How does a protein grip a surface where greasy side chains and charges sit side by side? Our target, an AraC-like ligand binding domain protein from Burkholderia oklahomensis, poses that problem. Its strands present V10, Y12, V24 and Y92 alongside acidic D22, while nearby loops add W37 and the charges of R14, D20 and D39.

The target sequence: MRAEYPREHVRYWRTPLLPDADFVTATYRDHAFAPHWHDAYTIPVIEAGAERYTCRGGAYVADTGSIPVINPGEIHTGSRAAEDGWRYRVSYVPVDFIHALADEIAGTPQPAPWFRLDVIHDADLAARLVVAHRLMEASGTTALRAAADRADHARLGADLAPAGGGASASRVAGGPPWGAIPPHGWLSG

The starting nanobody: QVQLVESGGGLVQTGGSLRLSCAASGRTSKIRSMGWFRQAPGKEREFVSSIKWSRDDTFYANSVKGRFTISRDNAKNTVYLQMNSLKAEDTAVYYCAASTSLSSFLEYEQIYDYWGQGTQVTVSS

Computed backbone of the complex, before any changes:
């Protein structure tokens, strides 16, 4: 019996449901990302394996079912942490979209959201994110499928916004990603 | 709704220089990067250089590092490619491209939404 490693591939895609966002579906093993950054909130979900990365002055491992959110402008890296690499899906979400969502959830204007959590471990959220990605990536544009995709993505956006979008995260297990931690806590992120 | 117009191509001797220009017009407010690709006869189009609008970060293919310089003029929505120490293998049609992508995978042709018609660069010995 032999194990074979998954082939590396990258698929870049977009959807009219979120016309200003970019999406990636990728499998990596030997590829390593040098330090880089994006003009967007970077929201990956790890589907298989594990990725090692640096960000915010620390080093982290994001394993299957985790969501290692990266804020706009944060310099980060990436390489495998599991022998067979990792597979993930990534959303690059416009700053304006996240800011508007945070304001809407709070009901008042909010400061720019900043995610303090290094890796979000929420299996239900991760599963919903993967389903939404797969539906958007695979779908043609039937009216029923398009409507369902928009509703699912809006719910995921709302879930992420309470966890780190500037609104209180008191309704989310694992503590708030913004503002509720003493000053020494937010200095690290 | 973005139009890209290249200029500055031509015939030049080995070791010479050329400067390409690419002017962007139309709905340019969402452009996040612009760059250059090239295609020699019988070959696939390849990345040459790109520049991000934020922070003016520049990127170069290994084959042109140290010889080519990309720059921009915000007032004119124009990107320039200064090509020095030209070699026969630099002979190609040079295409300007513009991207609205947030992903910053600037070497990947797929992220570029708008393309010029190309300008010929011929380097003779």
């Amino acid at each position: 019996m032999r194990a074979e490693y998954p082939r590396e591939h990258v698929r870049y895609w977009r959807t009219p449901l979120l016309p200003d966002a970019d999406f990636v579906t990728a499998t990596y093993r030997d590829h390593a990302f040098a330090p880089h950054w994006h003009d967007a909130y970077t929201i990956p979900v790890i589907e298989a394996g594990a990725e090692r990365y640096t960000c915010r002055g620390g080093a982290y491992v994001a394993d299957t079912g985790s969501i290692p959110v990266i804020n706009p402008g944060e310099i980060h890296t990436g390489s495998r942490a599991a022998e067979d690499g990792w597979r993930y899906r990534v959303s690059y979400v416009p700053v304006d979209f996240i800011h508007a969502l945070a304001d809407e959830i709070a009901g008042t204007p909010q400061p720019a959201p900043w995610f303090r959590l290094d890796v979000i471990h929420d299996a239900d959220l991760a599963a919903r994110l993967v389903v939404a990605h797969r539906l958007m990536e695979a779908s043609g544009t039937t009216a029923l499928r398009a409507a369902a995709d928009r509703a699912d993505h809006a719910r995921l956006g709302a879930d992420l916004a309470p966890a780190g979008g500037g609104a209180s995260a008191s309704r989310v297990a694992g503590g708030p990603p913004w503002g509720a931690i003493p000053p020494h806590g937010w200095l690290s992120g | 709704q973005v139009q890209l117009v290249e200029s500055g191509g031509g015939l030049v001797q080995t070791g010479g220089s050329l400067r390409l220009s690419c002017a962007a017009s139309g709905r340019t407010s969402k452009i996040r990067s612009m760059g250059w690709f090239r295609q020699a006869p019988g070959k696939e189009r390849e990345f040459v250089s790109s520049i991000k609008w934020s922070r003016d970060d520049t990127f170069y293919a290994n084959s042109v590092k140290g010889r080519f310089t990309i720059s921009r003029d915000n007032a004119k929505n124009t990107v320039y490619l200064q090509m020095n120490s030209l070699k026969a293998e630099d002979t190609a049609v040079y295409y300007c491209a513009a991207s609205t992508s947030l992903s910053s995978f600037l070497e990947y042709e797929q992220i570029y939404d708008y393309w010029g018609q190309g300008t010929q660069v011929t380097v003779s010995s």

Both chains are numbered sequentially, without an antibody numbering scheme. All the structures and effects on binding we discuss come from a prediction model, not from the bench.

At the outset, the binder's CDR1 pairs K30 with target D20, CDR2 gathers around target W37, and CDR3 lies across the strands. We compare each mutant with the template, meaning the best design so far.

## S101M and D113E

We begin in CDR3, where S101 grazes target Y12, R14 and D22, and D113 forms a salt bridge with R14. With S101M and D113E, predicted binding is essentially unchanged, so the template stays. Methionine packs against Y12 and D22, and glutamate keeps the bridge. Extra contact, then, need not bring an advantage.

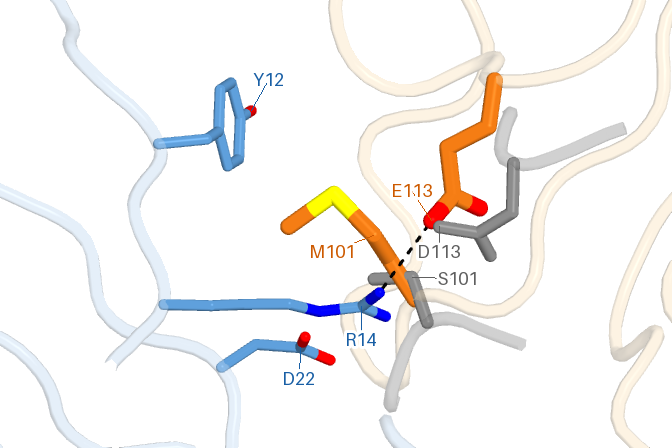
S101M and D113E beside target Y12, R14 and D22, with old side chains gray, new ones orange and target residues blue. Throughout, dashed lines are the polar contacts of just the one model drawn; the description keeps to bonds found in a majority of the models.

## S101Y and F105S

S101Y puts a ring at that same lightly engaged position, while F105S replaces a CDR3 phenylalanine resting on target V24. This mutant is less likely to bind, by the model, and we set it aside. No reliable pose emerges. Crowding at 101 or lost hydrophobic contact at 105 could be responsible.

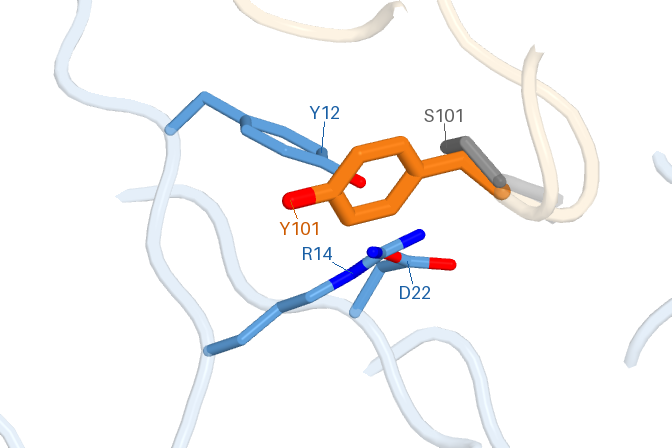
S101Y laid onto the template's pose, near target Y12, R14 and D22.

## F105L

Now consider F105L alone, again changing the residue against target V24. Predicted binding is stronger, and this becomes the template. Leucine keeps the V24 contact, while binder Y108 now packs on target V10 and binder Q110 hydrogen-bonds to the V10 backbone. A smaller, still hydrophobic side chain may let the rest of the loop settle against the strand.

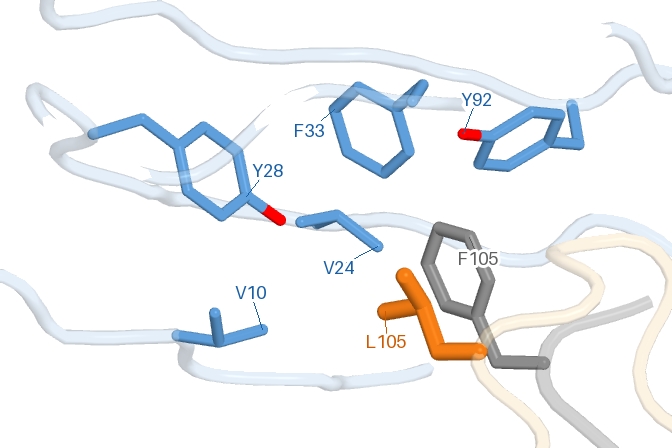
F105L among target V10, V24, Y28, F33 and Y92.

## K52M

Over in CDR2, K52 donates a hydrogen bond to the backbone of target W37. The substitution K52M is predicted to destabilize the complex severely, so lysine stays. Methionine packs on W37 but has no amino group to offer its backbone. Since the two side chains have similar reach, lysine's charged tip is probably what matters.

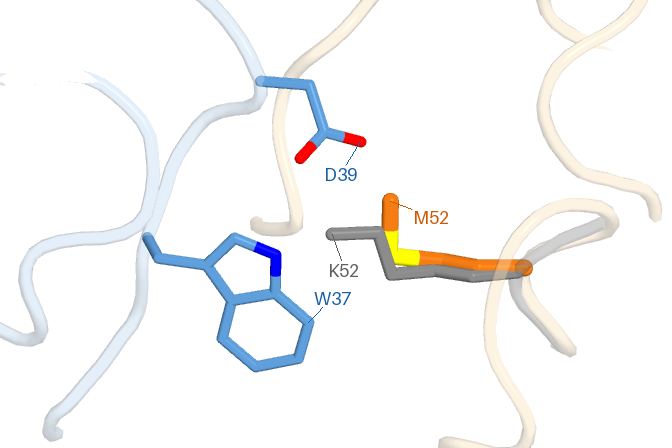
K52M near target W37 and D39, with the template laid onto the new pose.

## L102W

L102, in CDR3, nestles against target A40, Y92 and P94 and makes backbone hydrogen bonds with D22 and H38. With L102W, the nanobody is predicted to bind far worse, and we keep leucine. The pose shifts: tryptophan reaches the D20 backbone and packs on D22, D39, A40 and P94, but loses Y92 and H38. The indole seems too large for leucine's seat.

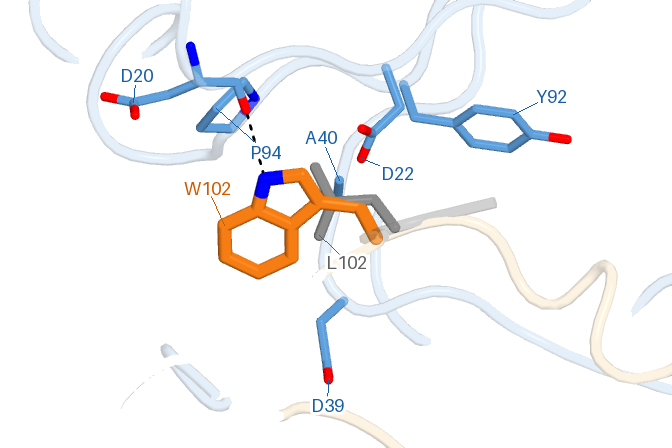
L102W with target D20, D22, D39, A40, Y92 and P94.

## W53F and S103I

W53F changes a CDR2 residue with no lasting target contact, and S103I changes a CDR3 serine lying against target Y12 and Y92. Predicted binding holds about level, and neither is adopted. F53 remains unengaged, while isoleucine adds contact with D22. Binder S54 and S104 gain hydrogen bonds, S101 and L102 lose them, and L105 leaves target V24, so gains and losses may cancel.

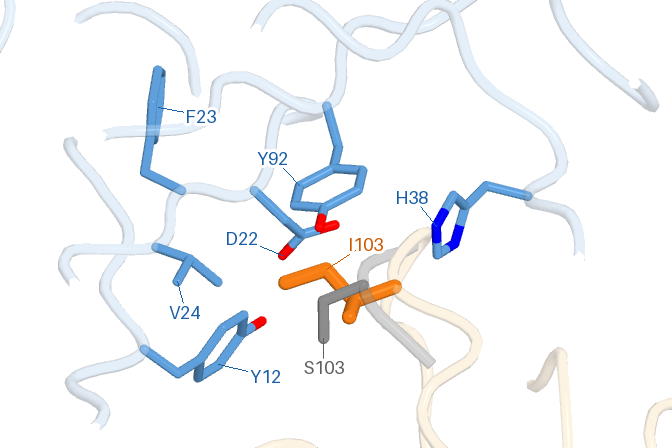
S103I amid target Y12, D22, F23, V24, H38 and Y92.

## S101W and L105F

In this template, S101 packs on and hydrogen-bonds to target Y12, and L105 touches V24. Combining S101W with L105F makes predicted binding much weaker, and the pair is dropped. Tryptophan spreads over target Y12, W13, R14 and D22, phenylalanine moves to F33 and H36, and binder Q110 loses its bond to V10. The added bulk plausibly forces this shift in pose, though L105F also undoes an earlier gain.

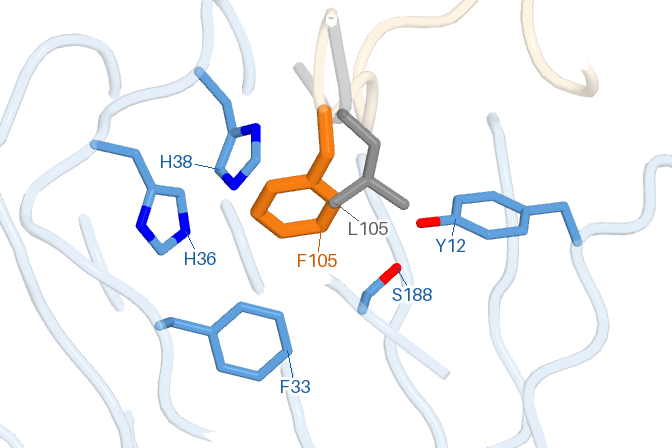
L105F near target Y12, F33, H36 and H38, with the template laid onto the new pose.

## S103Y, E107Y, Y108F and I111F

Here CDR3 receives S103Y, E107Y, Y108F and I111F. S103 touches target Y12 and Y92, E107 brushes H31, Y108 rests on V10, and I111 on Y12. By the model, this mutant is far less likely to bind, so the template stands. It has no dependable pose. The new rings may overcrowd the loop, but we cannot single one out.

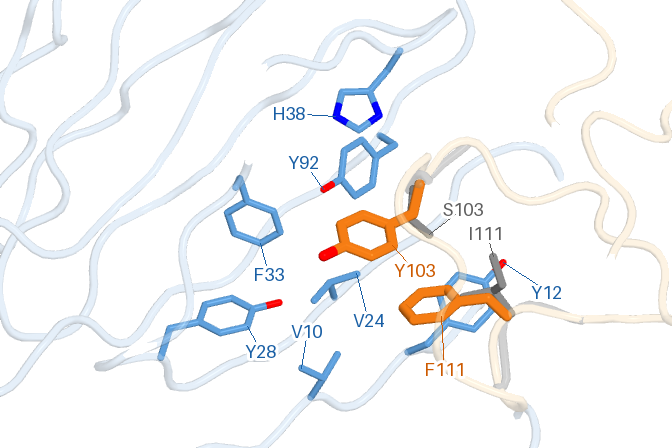
S103Y and I111F laid onto the template's pose, near target V10, Y12, V24 and Y92.

## S101D and S103T

S101D and S103T replace two serines that both touch target Y12, with S103 also meeting Y92. Together they are predicted to destabilize the complex greatly, and both serines stay. The model cannot place this binder with confidence. Aspartate would bring negative charge close to target D22, a plausible penalty, although threonine may share the blame.

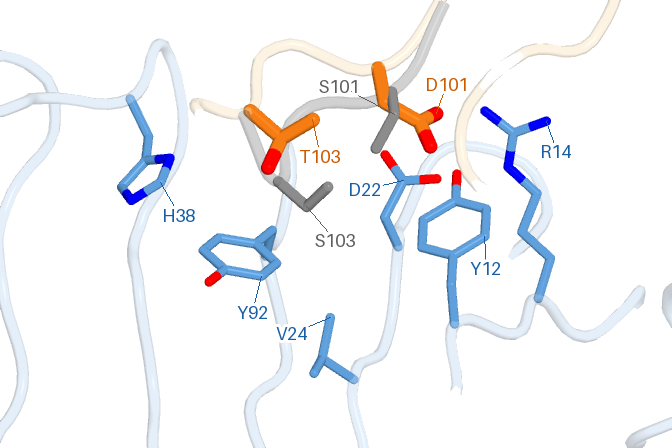
S101D and S103T laid onto the template's pose, near target Y12, R14, D22 and Y92.

## D57E, S103L, L105M and Q110E

This mutant carries D57E, S103L, L105M and Q110E. D57 of CDR2 skims target W37, S103 meets Y12 and Y92, L105 meets V24, and Q110 hydrogen-bonds to the backbone of V10 and Y12. It is predicted to bind much worse and is discarded.

In a shifted pose, L103 adds contact with V24, but E57, M105 and E110 hardly reach the target. Glutamate lacks glutamine's amide donor, which may explain the lost backbone bonds, though its effect is not isolated.

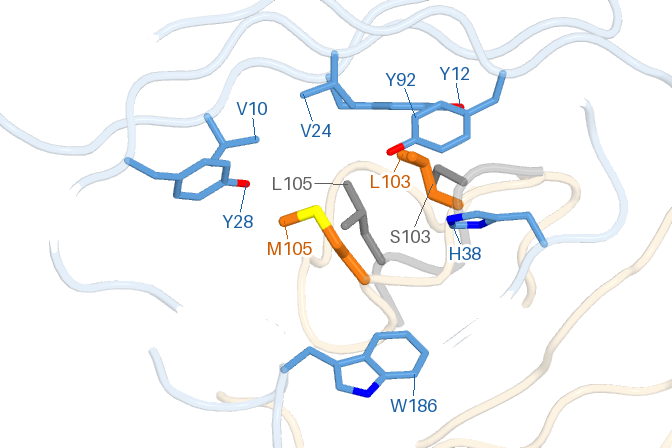
S103L and L105M near target V10, Y12, V24 and Y92, with the template laid onto the new pose.

## K52H, S101T, I111Q and D113G

K52H, S101T, I111Q and D113G span two loops. K52 bonds to the backbone of target W37, S101 and I111 lie on Y12, and D113 pairs with R14. Predicted binding is far weaker, and none is kept. No trustworthy pose remains to inspect, but giving up lysine's tip, a hydrophobic contact and a salt bridge together probably costs too much.

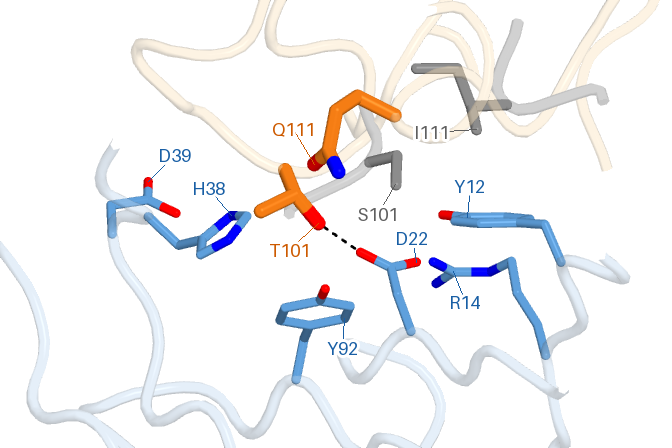
S101T and I111Q with target Y12, R14, D22, H38, D39 and Y92.

## S104G and Y108L

In CDR3, S104 only brushes target W37 and H38, while Y108 packs on V10. S104G with Y108L is predicted to stabilize the complex, giving us a new template. The pose shifts, yet G104 merely grazes H38, and L108 grazes V10 and Y12. These contacts do not explain the gain; perhaps glycine permits a more comfortable turn.

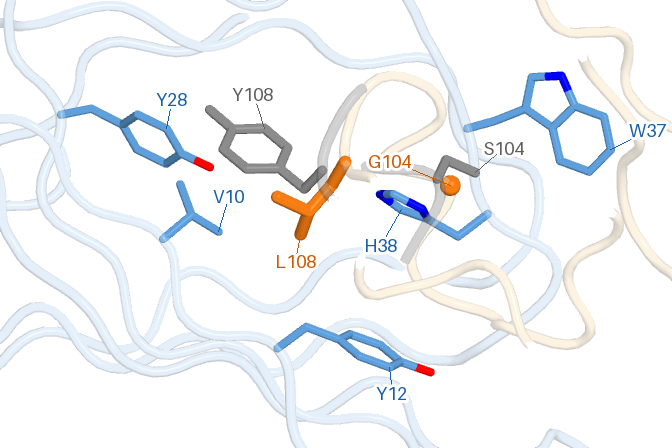
S104G and Y108L near target V10, Y12, Y28, W37 and H38.

## D57S, S101A, S103I and E107D

Next come D57S, S101A, S103I and E107D. D57 lightly touches target W37, S101 hydrogen-bonds to Y12, S103 packs on Y12 and Y92 with a backbone bond to H38, and E107 has no stable contact. The mutant is predicted to bind better, and all four substitutions enter the template.

The pose moves again. S57 packs on W37, A101 on Y12, and I103 on Y12, D22 and Y92, while D107 stays free. Target D39 gains a salt bridge from binder K52 and a backbone bond from L102, although L102 leaves Y92 and L105 leaves V24. Removing the acid at 57 may help K52 pair with D39, but credit belongs to the set.

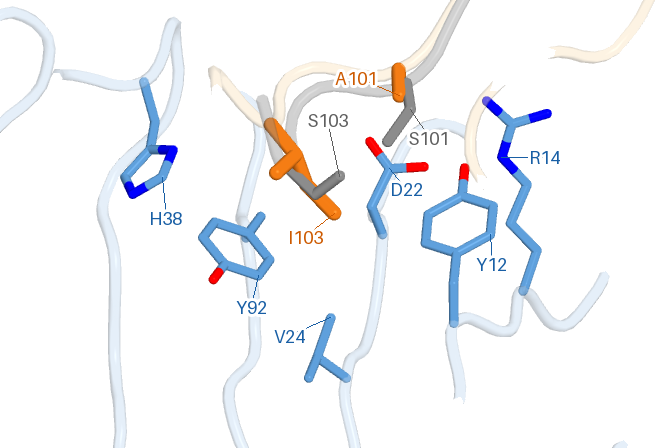
S101A and S103I among target Y12, R14, D22, V24, H38 and Y92.

## S57W and L108F

S57 now lies against target W37, and L108 against V10. Introducing S57W and L108F leaves the nanobody much less likely to bind, by the model, so we retain the template. Both rings keep those contacts, with tryptophan adding target I75 and phenylalanine adding Y12. The contacts alone do not account for the loss.

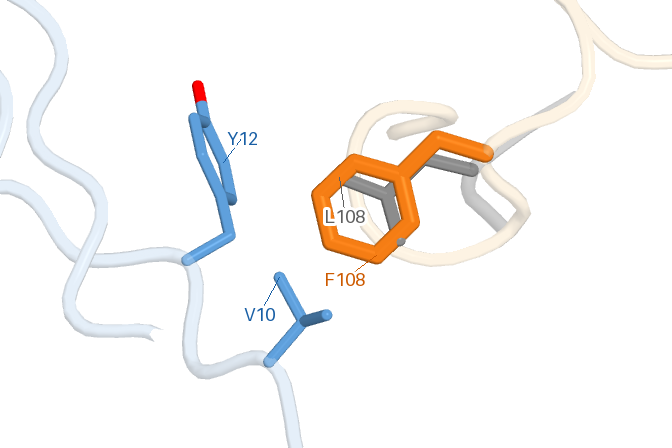
L108F beside target V10 and Y12.

## I103N

I103N changes just the side chain packed against target Y12, D22 and Y92. Predicted binding is weaker, so isoleucine stays. Asparagine keeps Y92 and makes backbone hydrogen bonds with D22 and H38, but loses the Y12 packing. Binder K52 and L102 lose their bonds to target D39, and R55 its bond to G73. In this template, isoleucine apparently helps hold both loops in position.

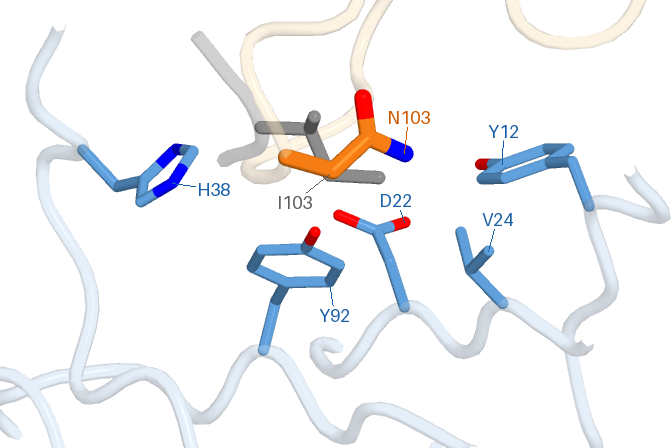
I103N with target Y12, D22, V24, H38 and Y92.

## L102K, I103F, L105N and I111L

L102K, I103F, L105N and I111L alter the hydrophobic face of CDR3. L102 packs on target D39, A40 and P94, I103 on Y12, D22 and Y92, L105 on F33, H36 and H38, and I111 on Y12. The combination is predicted to destabilize the complex sharply and is not adopted. No convincing pose appears, perhaps because charged and polar groups replace two well-packed leucines.

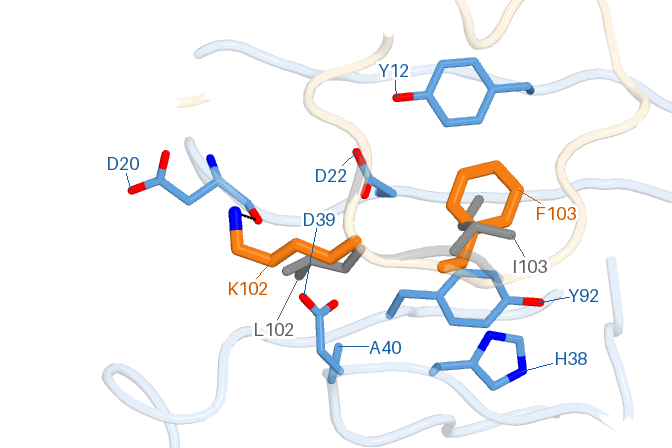
L102K and I103F with target Y12, D20, D22, H38, D39, A40 and Y92.

## What the target asks for

Our best design combines D57S, S101A, S103I, S104G, F105L, E107D and Y108L. It is predicted to bind far better than the start, with a confidently modelled interface.

Its sequence: QVQLVESGGGLVQTGGSLRLSCAASGRTSKIRSMGWFRQAPGKEREFVSSIKWSRDSTFYANSVKGRFTISRDNAKNTVYLQMNSLKAEDTAVYYCAASTALIGLLDLEQIYDYWGQGTQVTVSS

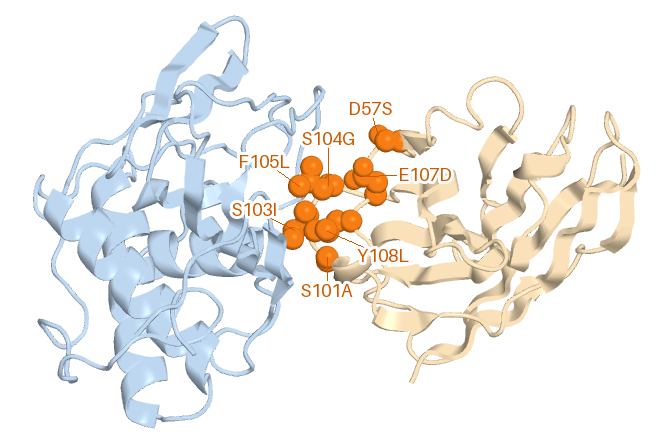
The final complex, with the target pale blue, the binder pale orange and side chains that differ from the start as orange spheres.

The predictions favor a CDR3 with medium-sized aliphatic side chains: L102 against target A40 and P94, I103 against Y12 and Y92, and L105 against F33, H36 and H38. Single substitutions support each choice. A101, G104, L108 and S57 also suit the model, though they arrive only in combinations.

Around that core, the predictions favor keeping the polar anchors, above all K52, which engages the target's W37 backbone and D39. Binder Q110 bonds to the backbone of V10 and Y12, D113 pairs with R14, and K30 with D20, though these are never tested alone.

They disfavor stripping away those anchors, putting polar residues on the hydrophobic face, and adding large rings to CDR3. In these models, fit counts for more than sheer contact.